Mutating a nanobody against a CBS domain-containing protein

The target was a CBS domain-containing protein from Methanosarcinales: MPENYSDIFIRDIMTQDVIAVHEDDPVEHIFELFDKYHFNTYPVVNNEGKLTGIIDQDIMLEIIMFHRIPCTKHTHMAAVRSLGESAREIMIPHPVTISPDENLHDAADMMLKHHINRVCVVENDKLVGIISKKNIISEVYKRKEVE

The starting nanobody, numbered sequentially along its chain, was: QVQLVESGGGLVQAGGSLRLSCAASGNITKINRMGWYRQTPGSQRELVATINYIDNRPAGNTNYVDSVKGRFTISGDNAKNTVYLQMSSLKPEDTAVYYCNLFLATVRGGPVEVYWGQGTQVTVSS

Modelled complex:
Amino acid sequence: MPENYSDIFIRDIMTQDVIAVHEDDPVEHIFELFDKYHFNTYPVVNNEGKLTGIIDQDIMLEIIMFHRIPCTKHTHMAAVRSLGESAREIMIPHPVTISPDENLHDAADMMLKHHINRVCVVENDKLVGIISKKNIISEVYKRKEVE
Amino acid sequence: QVQLVESGGGLVQAGGSLRLSCAASGNITKINRMGWYRQTPGSQRELVATINYIDNRPAGNTNYVDSVKGRFTISGDNAKNTVYLQMSSLKPEDTAVYYCNLFLATVRGGPVEVYWGQGTQVTVSS
Repeated sequence: MPENYSDIFIRDIMTQDVIAVHEDDPVEHIFELFDKYHFNTYPVVNNEGKLTGIIDQDIMLEIIMFHRIPCTKHTHMAAVRSLGESAREIMIPHPVTISPDENLHDAADMMLKHHINRVCVVENDKLVGIISKKNIISEVYKRKEVE
Repeated sequence: QVQLVESGGGLVQAGGSLRLSCAASGNITKINRMGWYRQTPGSQRELVATINYIDNRPAGNTNYVDSVKGRFTISGDNAKNTVYLQMSSLKPEDTAVYYCNLFLATVRGGPVEVYWGQGTQVTVSS
């Protein structure tokens, strides 16, 4: 009976070919990524390849709803108009991350604790992969079949 | 190893035109973004123009700094892994070292790869 999965490292199960967003990417490109691919989160990196943020579907929905809601009051117009033209202005900075040297249980715990479907995998501040609930579930299922 | 080779810089009179090119070579996997930045002495590099890629093809999404909109045009040639910057109506304020930038997807769990060219001088005389 597998109980803690401490021998399954994130580097061995993570998605290694990652579509990342650059801090200076225009919001139009980000909409295109969400339309073309079915991921609910994109990592944001800078010109050094360091992870600086994430953009999720909730942020994109907020942008859509703001542009469609008639503004009849002034109190929120400055905040709404401060939404940027690029990833840097709309991203969630300082996202939770995990090391490729941590195990499957650590990733699952972080996803449940923070209510997130994907966690950026970072080594020396640089994005090296992404781990998802699907990666974890698939790996657990494979191991139960062998037993 | 990826290498970026820039060309097309030089001295031009105000109101003139230049075309910069940047060819990427080596182990090019998936291009997410190519572009141009510029720098004057004592300042940080500033974005000039970028073009995004989807499925390793130029996607048509471009970004320009406000000071060059309507004067500069970025384009990509995916067959040659090359990006061009057509600069028109050049002003003395456009004088800078122009750097090519390449942003690749992560490859086999390696870090996100960001590459810079060595830079090409553009000098606009009045």

All structures and effects on binding described here were computed predictions, not measurements.

The first variant, N101T/T106R, was predicted to destabilize the complex severely. In the starting design, binder Asn101 only grazed target Asn47, whereas Thr106 hydrogen-bonded to the backbone of target Gln16 and Val18 and lay against Val18, Leu127 and Val128. The variant could not be placed reliably. A long, charged arginine probably suited that nonpolar patch poorly, although N101T may have contributed.

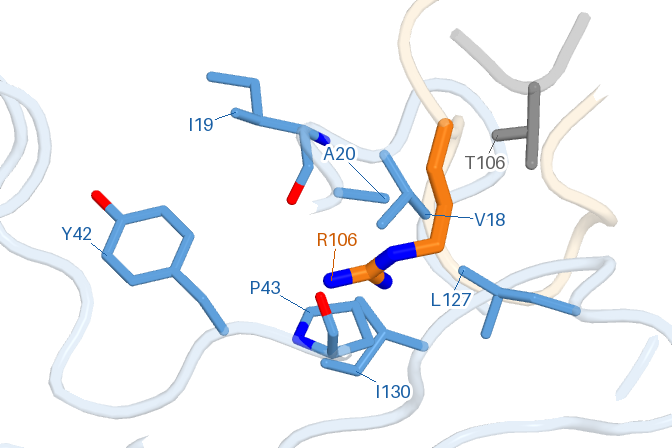
T106R laid onto the starting pose, with the old side chain gray, the new one orange, and target residues including Val18 and Leu127 blue. Each close-up shows one of several predicted models, with close polar atoms joined by dashes; the text goes by what most predictions agree on, which may be fewer bonds.

With A105W/T106R, the modelled interaction got weaker. In CDR3, Trp105 covered target Val18 and Ile19, where alanine had only brushed Val18. However, Arg106 gave up threonine's contacts and merely skimmed target Gln16 and Asp17, and binder Gly109 lost its hydrogen bond to Gln16. These losses apparently outweighed the added packing.

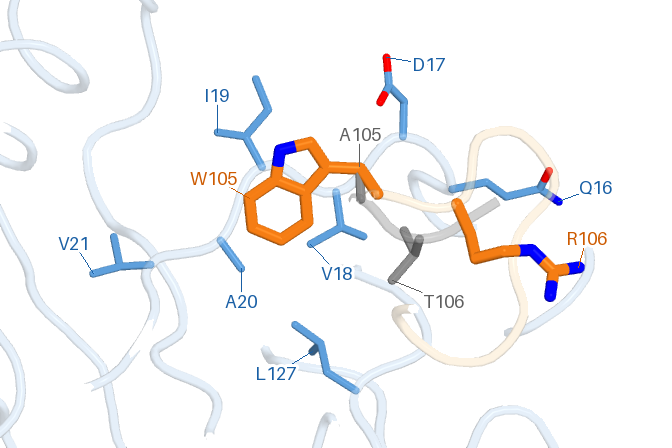
A105W/T106R beside target Gln16, Asp17, Val18 and Ile19.

R33Q/G109L was expected to hurt badly. Arg33 in CDR1 had rested on target His22 and formed salt bridges with Asp24 and Asp25, while the Gly109 backbone had bonded to target Gln16. No dependable pose emerged. Neutral glutamine cannot form salt bridges, and leucine may also have restricted the loop.

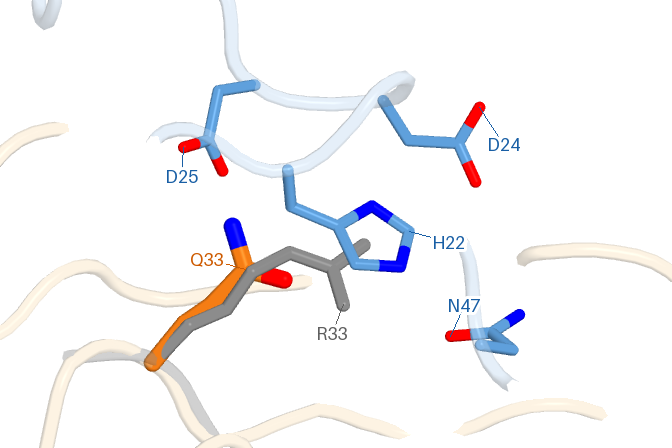
R33Q laid onto the starting pose near target His22, Asp24 and Asp25.

R33H/D55Y made the modelled interaction much weaker. Histidine, shorter and mostly uncharged, replaced the arginine facing the target's aspartates. In CDR2, tyrosine replaced an aspartate that had formed a salt bridge with target Lys36 and a hydrogen bond with target Tyr37. The new contacts were uncertain, but lost charge pairing was a plausible cause.

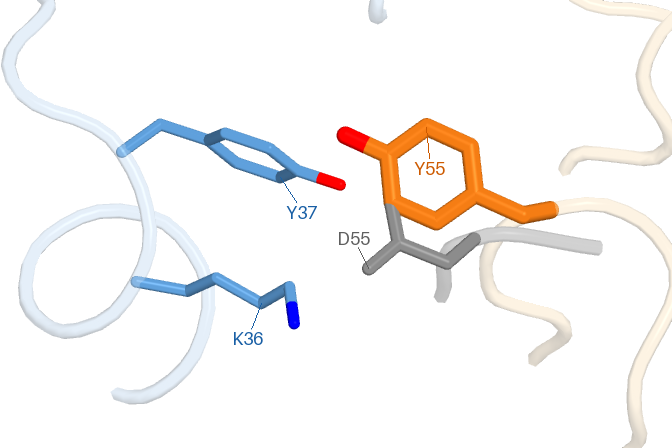
D55Y laid onto the starting pose beside target Lys36 and Tyr37.

A large destabilization was predicted for F103R/G109P. Phe103 in CDR3 had nestled among target Ala20, Val21, His22 and Val45, a largely nonpolar surface unlikely to welcome arginine. Proline would also constrain the binder's backbone near target Gln16. Without a trustworthy pose, both explanations remained inferences.

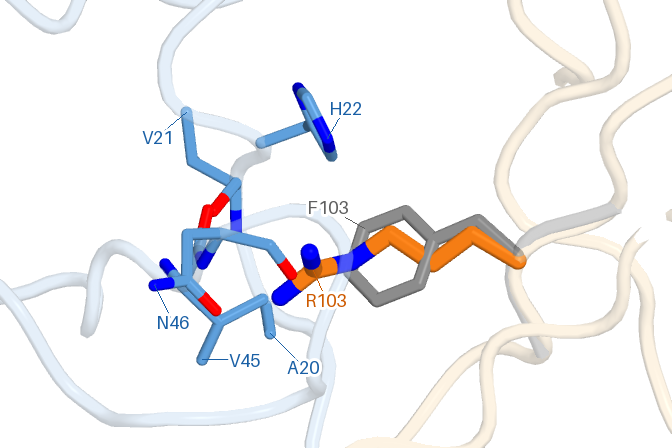
F103R laid onto the starting pose among target Ala20, Val21, His22 and Val45.

N52Y/D55Y was expected to hurt greatly. Binder Asn52 had hydrogen-bonded to target Asp25 and leaned on His29, while binder Asp55 had paired with target Lys36. The variant found no convincing position, perhaps because bulky rings could not reproduce these short polar links from CDR2.

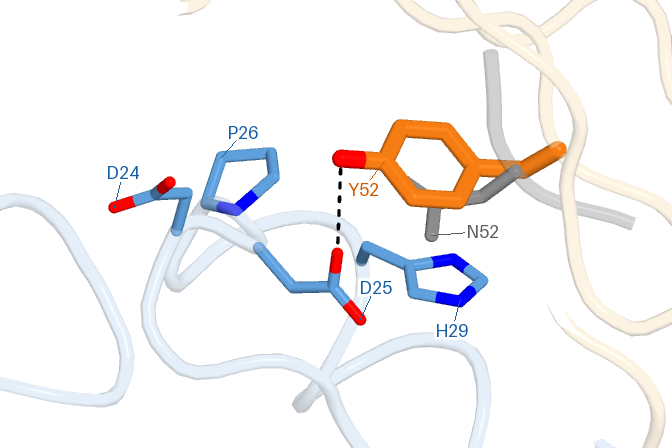
N52Y near target Asp25, Pro26 and His29.

The modelled interaction weakened with N32I/V114Y. Binder Ile32 settled against target Ala20, which asparagine had hardly reached, and Tyr114 extended valine's contact with target Asn47 to Glu48 and Gly49. Both positions gained contact, so the contacts did not explain the loss.

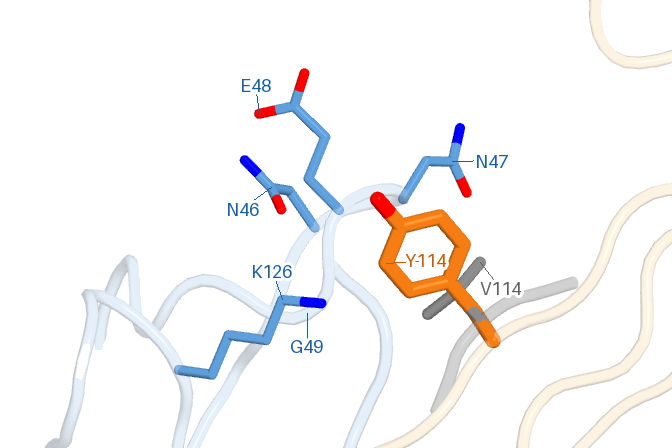
V114Y beside target Asn47, Glu48 and Gly49.

N32I/V112I was predicted to destabilize the complex sharply. Binder Asn32 had been marginal, but Val112 in CDR3 had fitted against target Val45, Gly49 and Leu127 and shared a backbone hydrogen bond with Leu127. An extra methylene may have crowded that spot, though the pose was unresolved and neither mutation was tested alone.

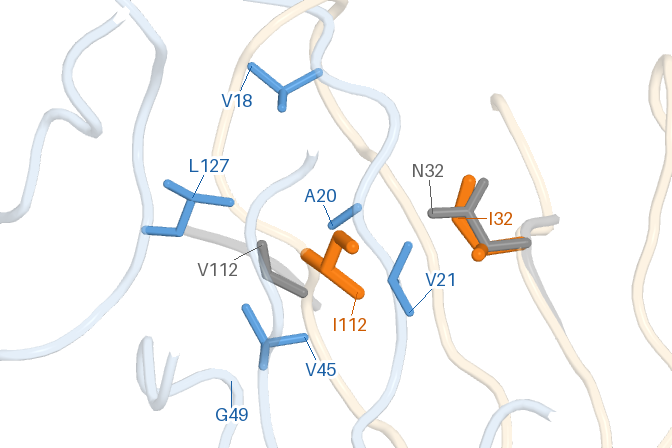
N32I/V112I laid onto the starting pose near target Ala20, Val45, Gly49 and Leu127.

N32R/T106I was expected to help, and this variant became the incumbent. Binder Arg32 reached target Ile19. Ile106 kept threonine's packing against target Val18, Leu127 and Val128 and made a backbone hydrogen bond with Val18, while binder Gly109 gained one with the backbone of target Gln16. Isoleucine plausibly matched this nonpolar patch better than threonine or arginine, though the credit could not be divided between the mutations.

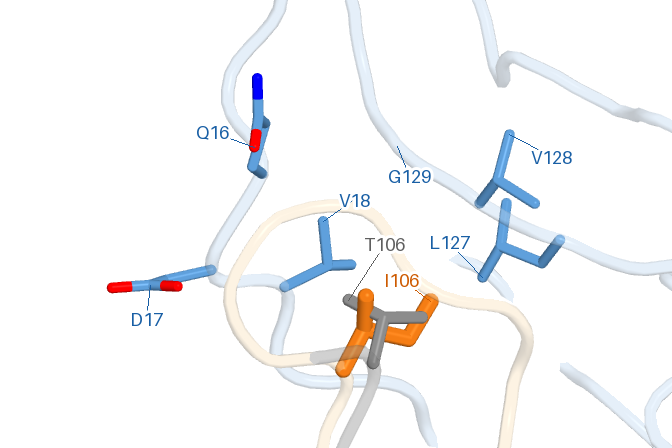
T106I with target Gln16, Val18, Leu127 and Val128.

Adding R32I/E113Q made the modelled interaction stronger, and both mutations were carried forward. Binder residue 32 switched from target Ile19 to Ala20, and binder Phe103 lost touch with target Ala20 and Val21. Binder residue 113 had no lasting contact before or after. Removing its negative charge might have suited an acidic target, but the contacts offered no clear explanation.

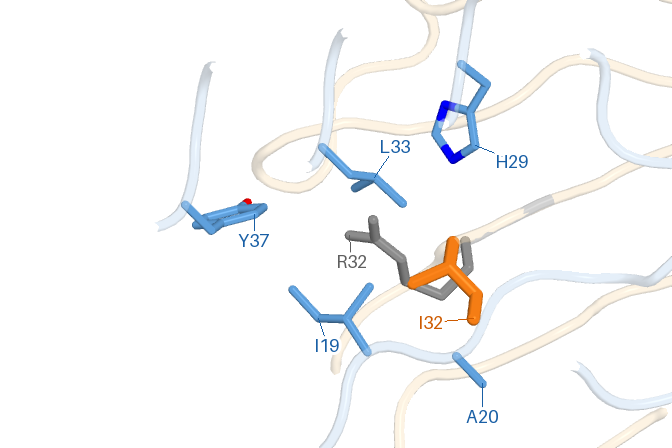
R32I near target Ile19 and Ala20.

I32V/N52E was predicted to be strongly destabilizing. Valine shortened the binder side chain at target Ala20, and glutamate brought a negative charge to the position that had hydrogen-bonded to target Asp25. Repulsion was a reasonable guess, with no reliable pose to confirm it.

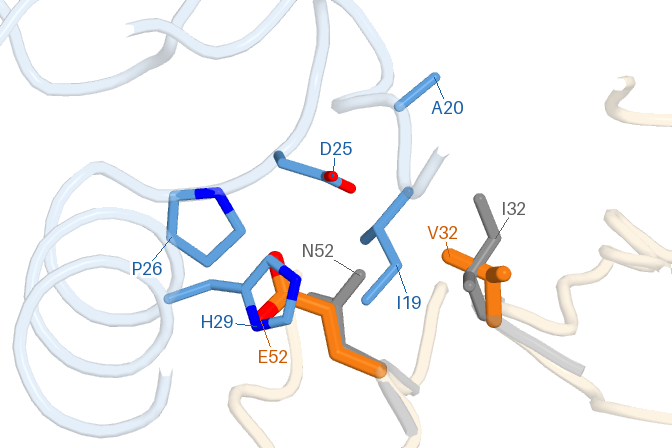
I32V/N52E laid onto the incumbent's pose near target Ala20, Asp25 and His29.

I31N/V107L was predicted to stabilize the complex and gave the next incumbent. Asn31 in CDR1 hydrogen-bonded to target Tyr37, where isoleucine had made no steady contact. Binder Val107 had only skirted target Gln16 and Asp17, but Leu107 took over from Ile106 both the backbone bond to target Val18 and the packing against Val18, Leu127 and Val128.

This stretch of CDR3 thus appeared to slide by one residue. Binder Ile106 now lay against target Asp17, Ala105 gained a backbone bond with target Ala20, and binder Ile32 lost its contact there. The new loop pairing, the Asn31 bond, or both could have produced the gain.

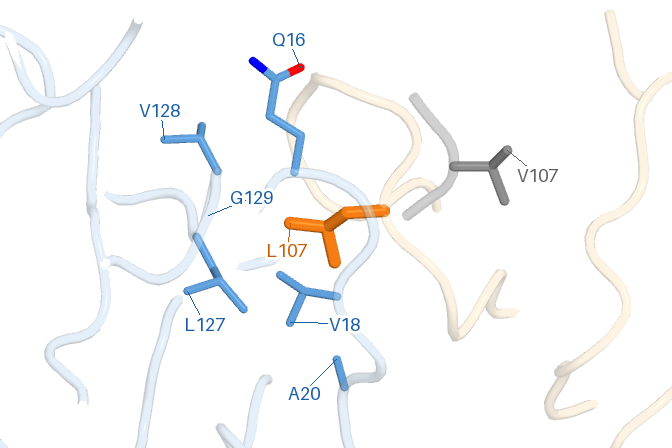
V107L, with the old binder laid onto the new pose, near target Val18, Leu127 and Val128.

L107V/V114N was expected to hurt. Binder Val107 kept the backbone bond to target Val18, but its packing shrank to Leu127, suggesting that valine was too short to fill the patch. Asn114 still met target Asn47, yet binder Tyr37 and Trp116 lost their hold on that residue. New contacts from binder Asn63 to target Pro26 and from binder Arg108 to target Asp17, the latter a salt bridge, evidently did not compensate.

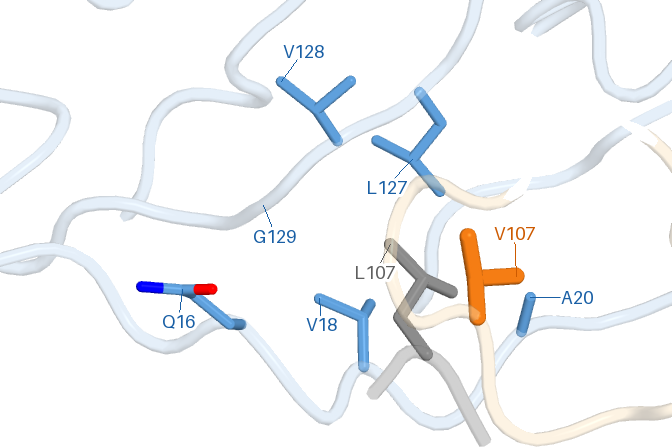
L107V beside target Val18, Leu127 and Val128.

With F103L/I106Y, the modelled interaction became far weaker. Binder Leu103 retained target His22 but lost Val45, while Tyr106 added a hydrogen bond to the existing contact with target Asp17. Binder Ile54 also parted from target Glu32. The phenylalanine ring may have been needed to span His22 and Val45, although tyrosine's bulk could also have mattered.

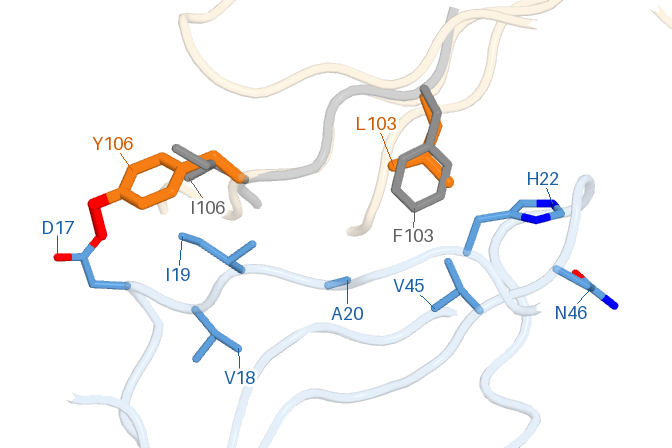
F103L/I106Y with target Asp17, His22 and Val45.

R33Y/F103I was expected to hurt severely. It removed the binder's salt bridge to target Asp25 along with the ring that had spanned target His22 and Val45. No credible arrangement was found, and presumably tyrosine could not supply the charge, nor isoleucine the reach.

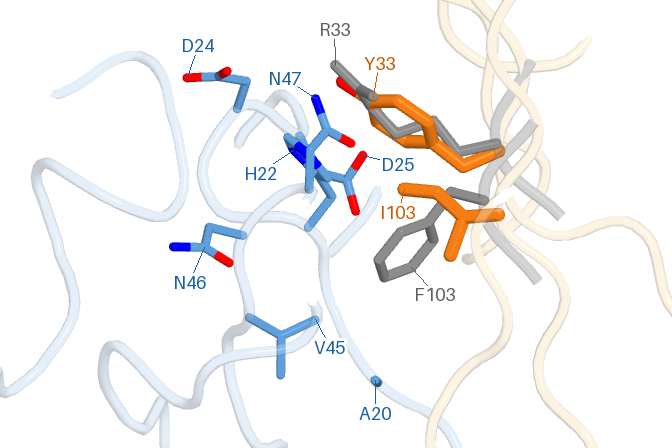
R33Y/F103I laid onto the incumbent's pose near target His22, Asp25 and Val45.

For R33K/G109T, the predicted complex was far less stable. Lysine kept the positive charge but lacked the flat guanidinium group of Arg33, which had engaged target His22 and Asp25. Binder Gly109 by then scarcely reached target Gln16, though its flexibility may have served the loop. The pose was uncertain, and either mutation could have been responsible.

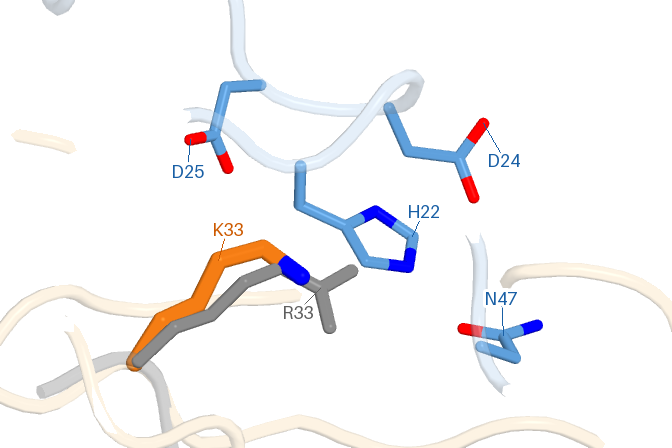
R33K beside target His22, Asp24 and Asp25.

I54W/L107N greatly weakened the modelled interaction. Ile54 in CDR2 had sat among target His29, Glu32, Leu33, Lys36 and Tyr37, along a helix and its end. Tryptophan was perhaps too large there, and asparagine too polar for target Val18, Leu127 and Val128. The variant's own contacts could not be established.

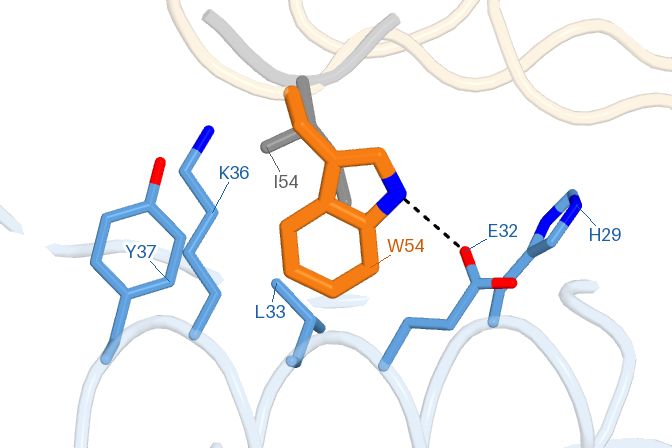
I54W among target His29, Glu32, Leu33, Lys36 and Tyr37.

R33N/N52H was predicted to destabilize the complex heavily. Binder Arg33 and Asn52 had converged on target Asp25, through a salt bridge and a hydrogen bond respectively. Replacing both probably dismantled that network, and no well-defined pose remained.

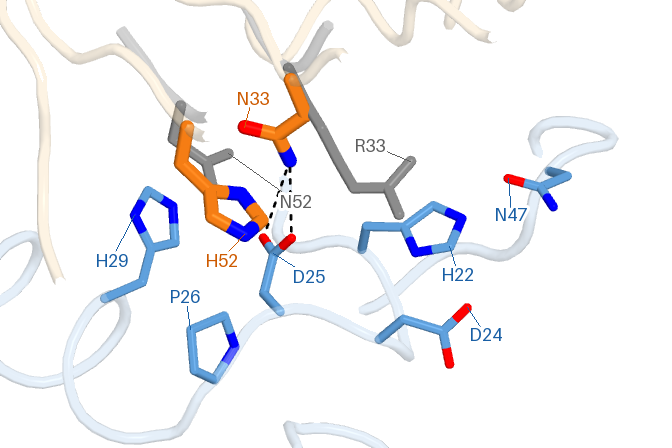
R33N/N52H near target His22, Asp25 and His29.

The best design overall carried I31N/N32I/T106I/V107L/E113Q, and its modelled interaction was far stronger than at the start, with a confidently predicted interface. Its sequence was: QVQLVESGGGLVQAGGSLRLSCAASGNITKNIRMGWYRQTPGSQRELVATINYIDNRPAGNTNYVDSVKGRFTISGDNAKNTVYLQMSSLKPEDTAVYYCNLFLAILRGGPVQVYWGQGTQVTVSS

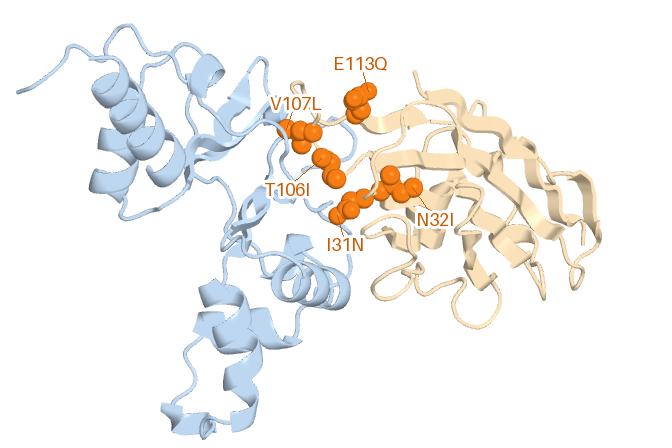
The whole final complex, with the target pale blue, the binder pale orange, and side chains that differ from the start as orange spheres.

The predictions favored a binder that filled the target's Val18, Leu127 and Val128 patch with an aliphatic side chain, best seen with Leu107, while the CDR3 backbone paired with target Val18 and Ala20. They also favored keeping the binder's Arg33 and Asn52 at target Asp25, aromatic Phe103 across target His22 and Val45, compact Ile54 on the target helix, and acidic Asp55 beside target Lys36. Polar Asn31 reached target Tyr37, and the small Val112 and Val114 lay against target Val45 and Asn47.

The predictions disfavored charged or polar replacements at the nonpolar patch, large aromatic residues in CDR2, and every variant that replaced binder Arg33, Asn52 or Phe103. Added contacts alone did not ensure a predicted gain. Because mutations always came in pairs, each of these preferences remained an inference.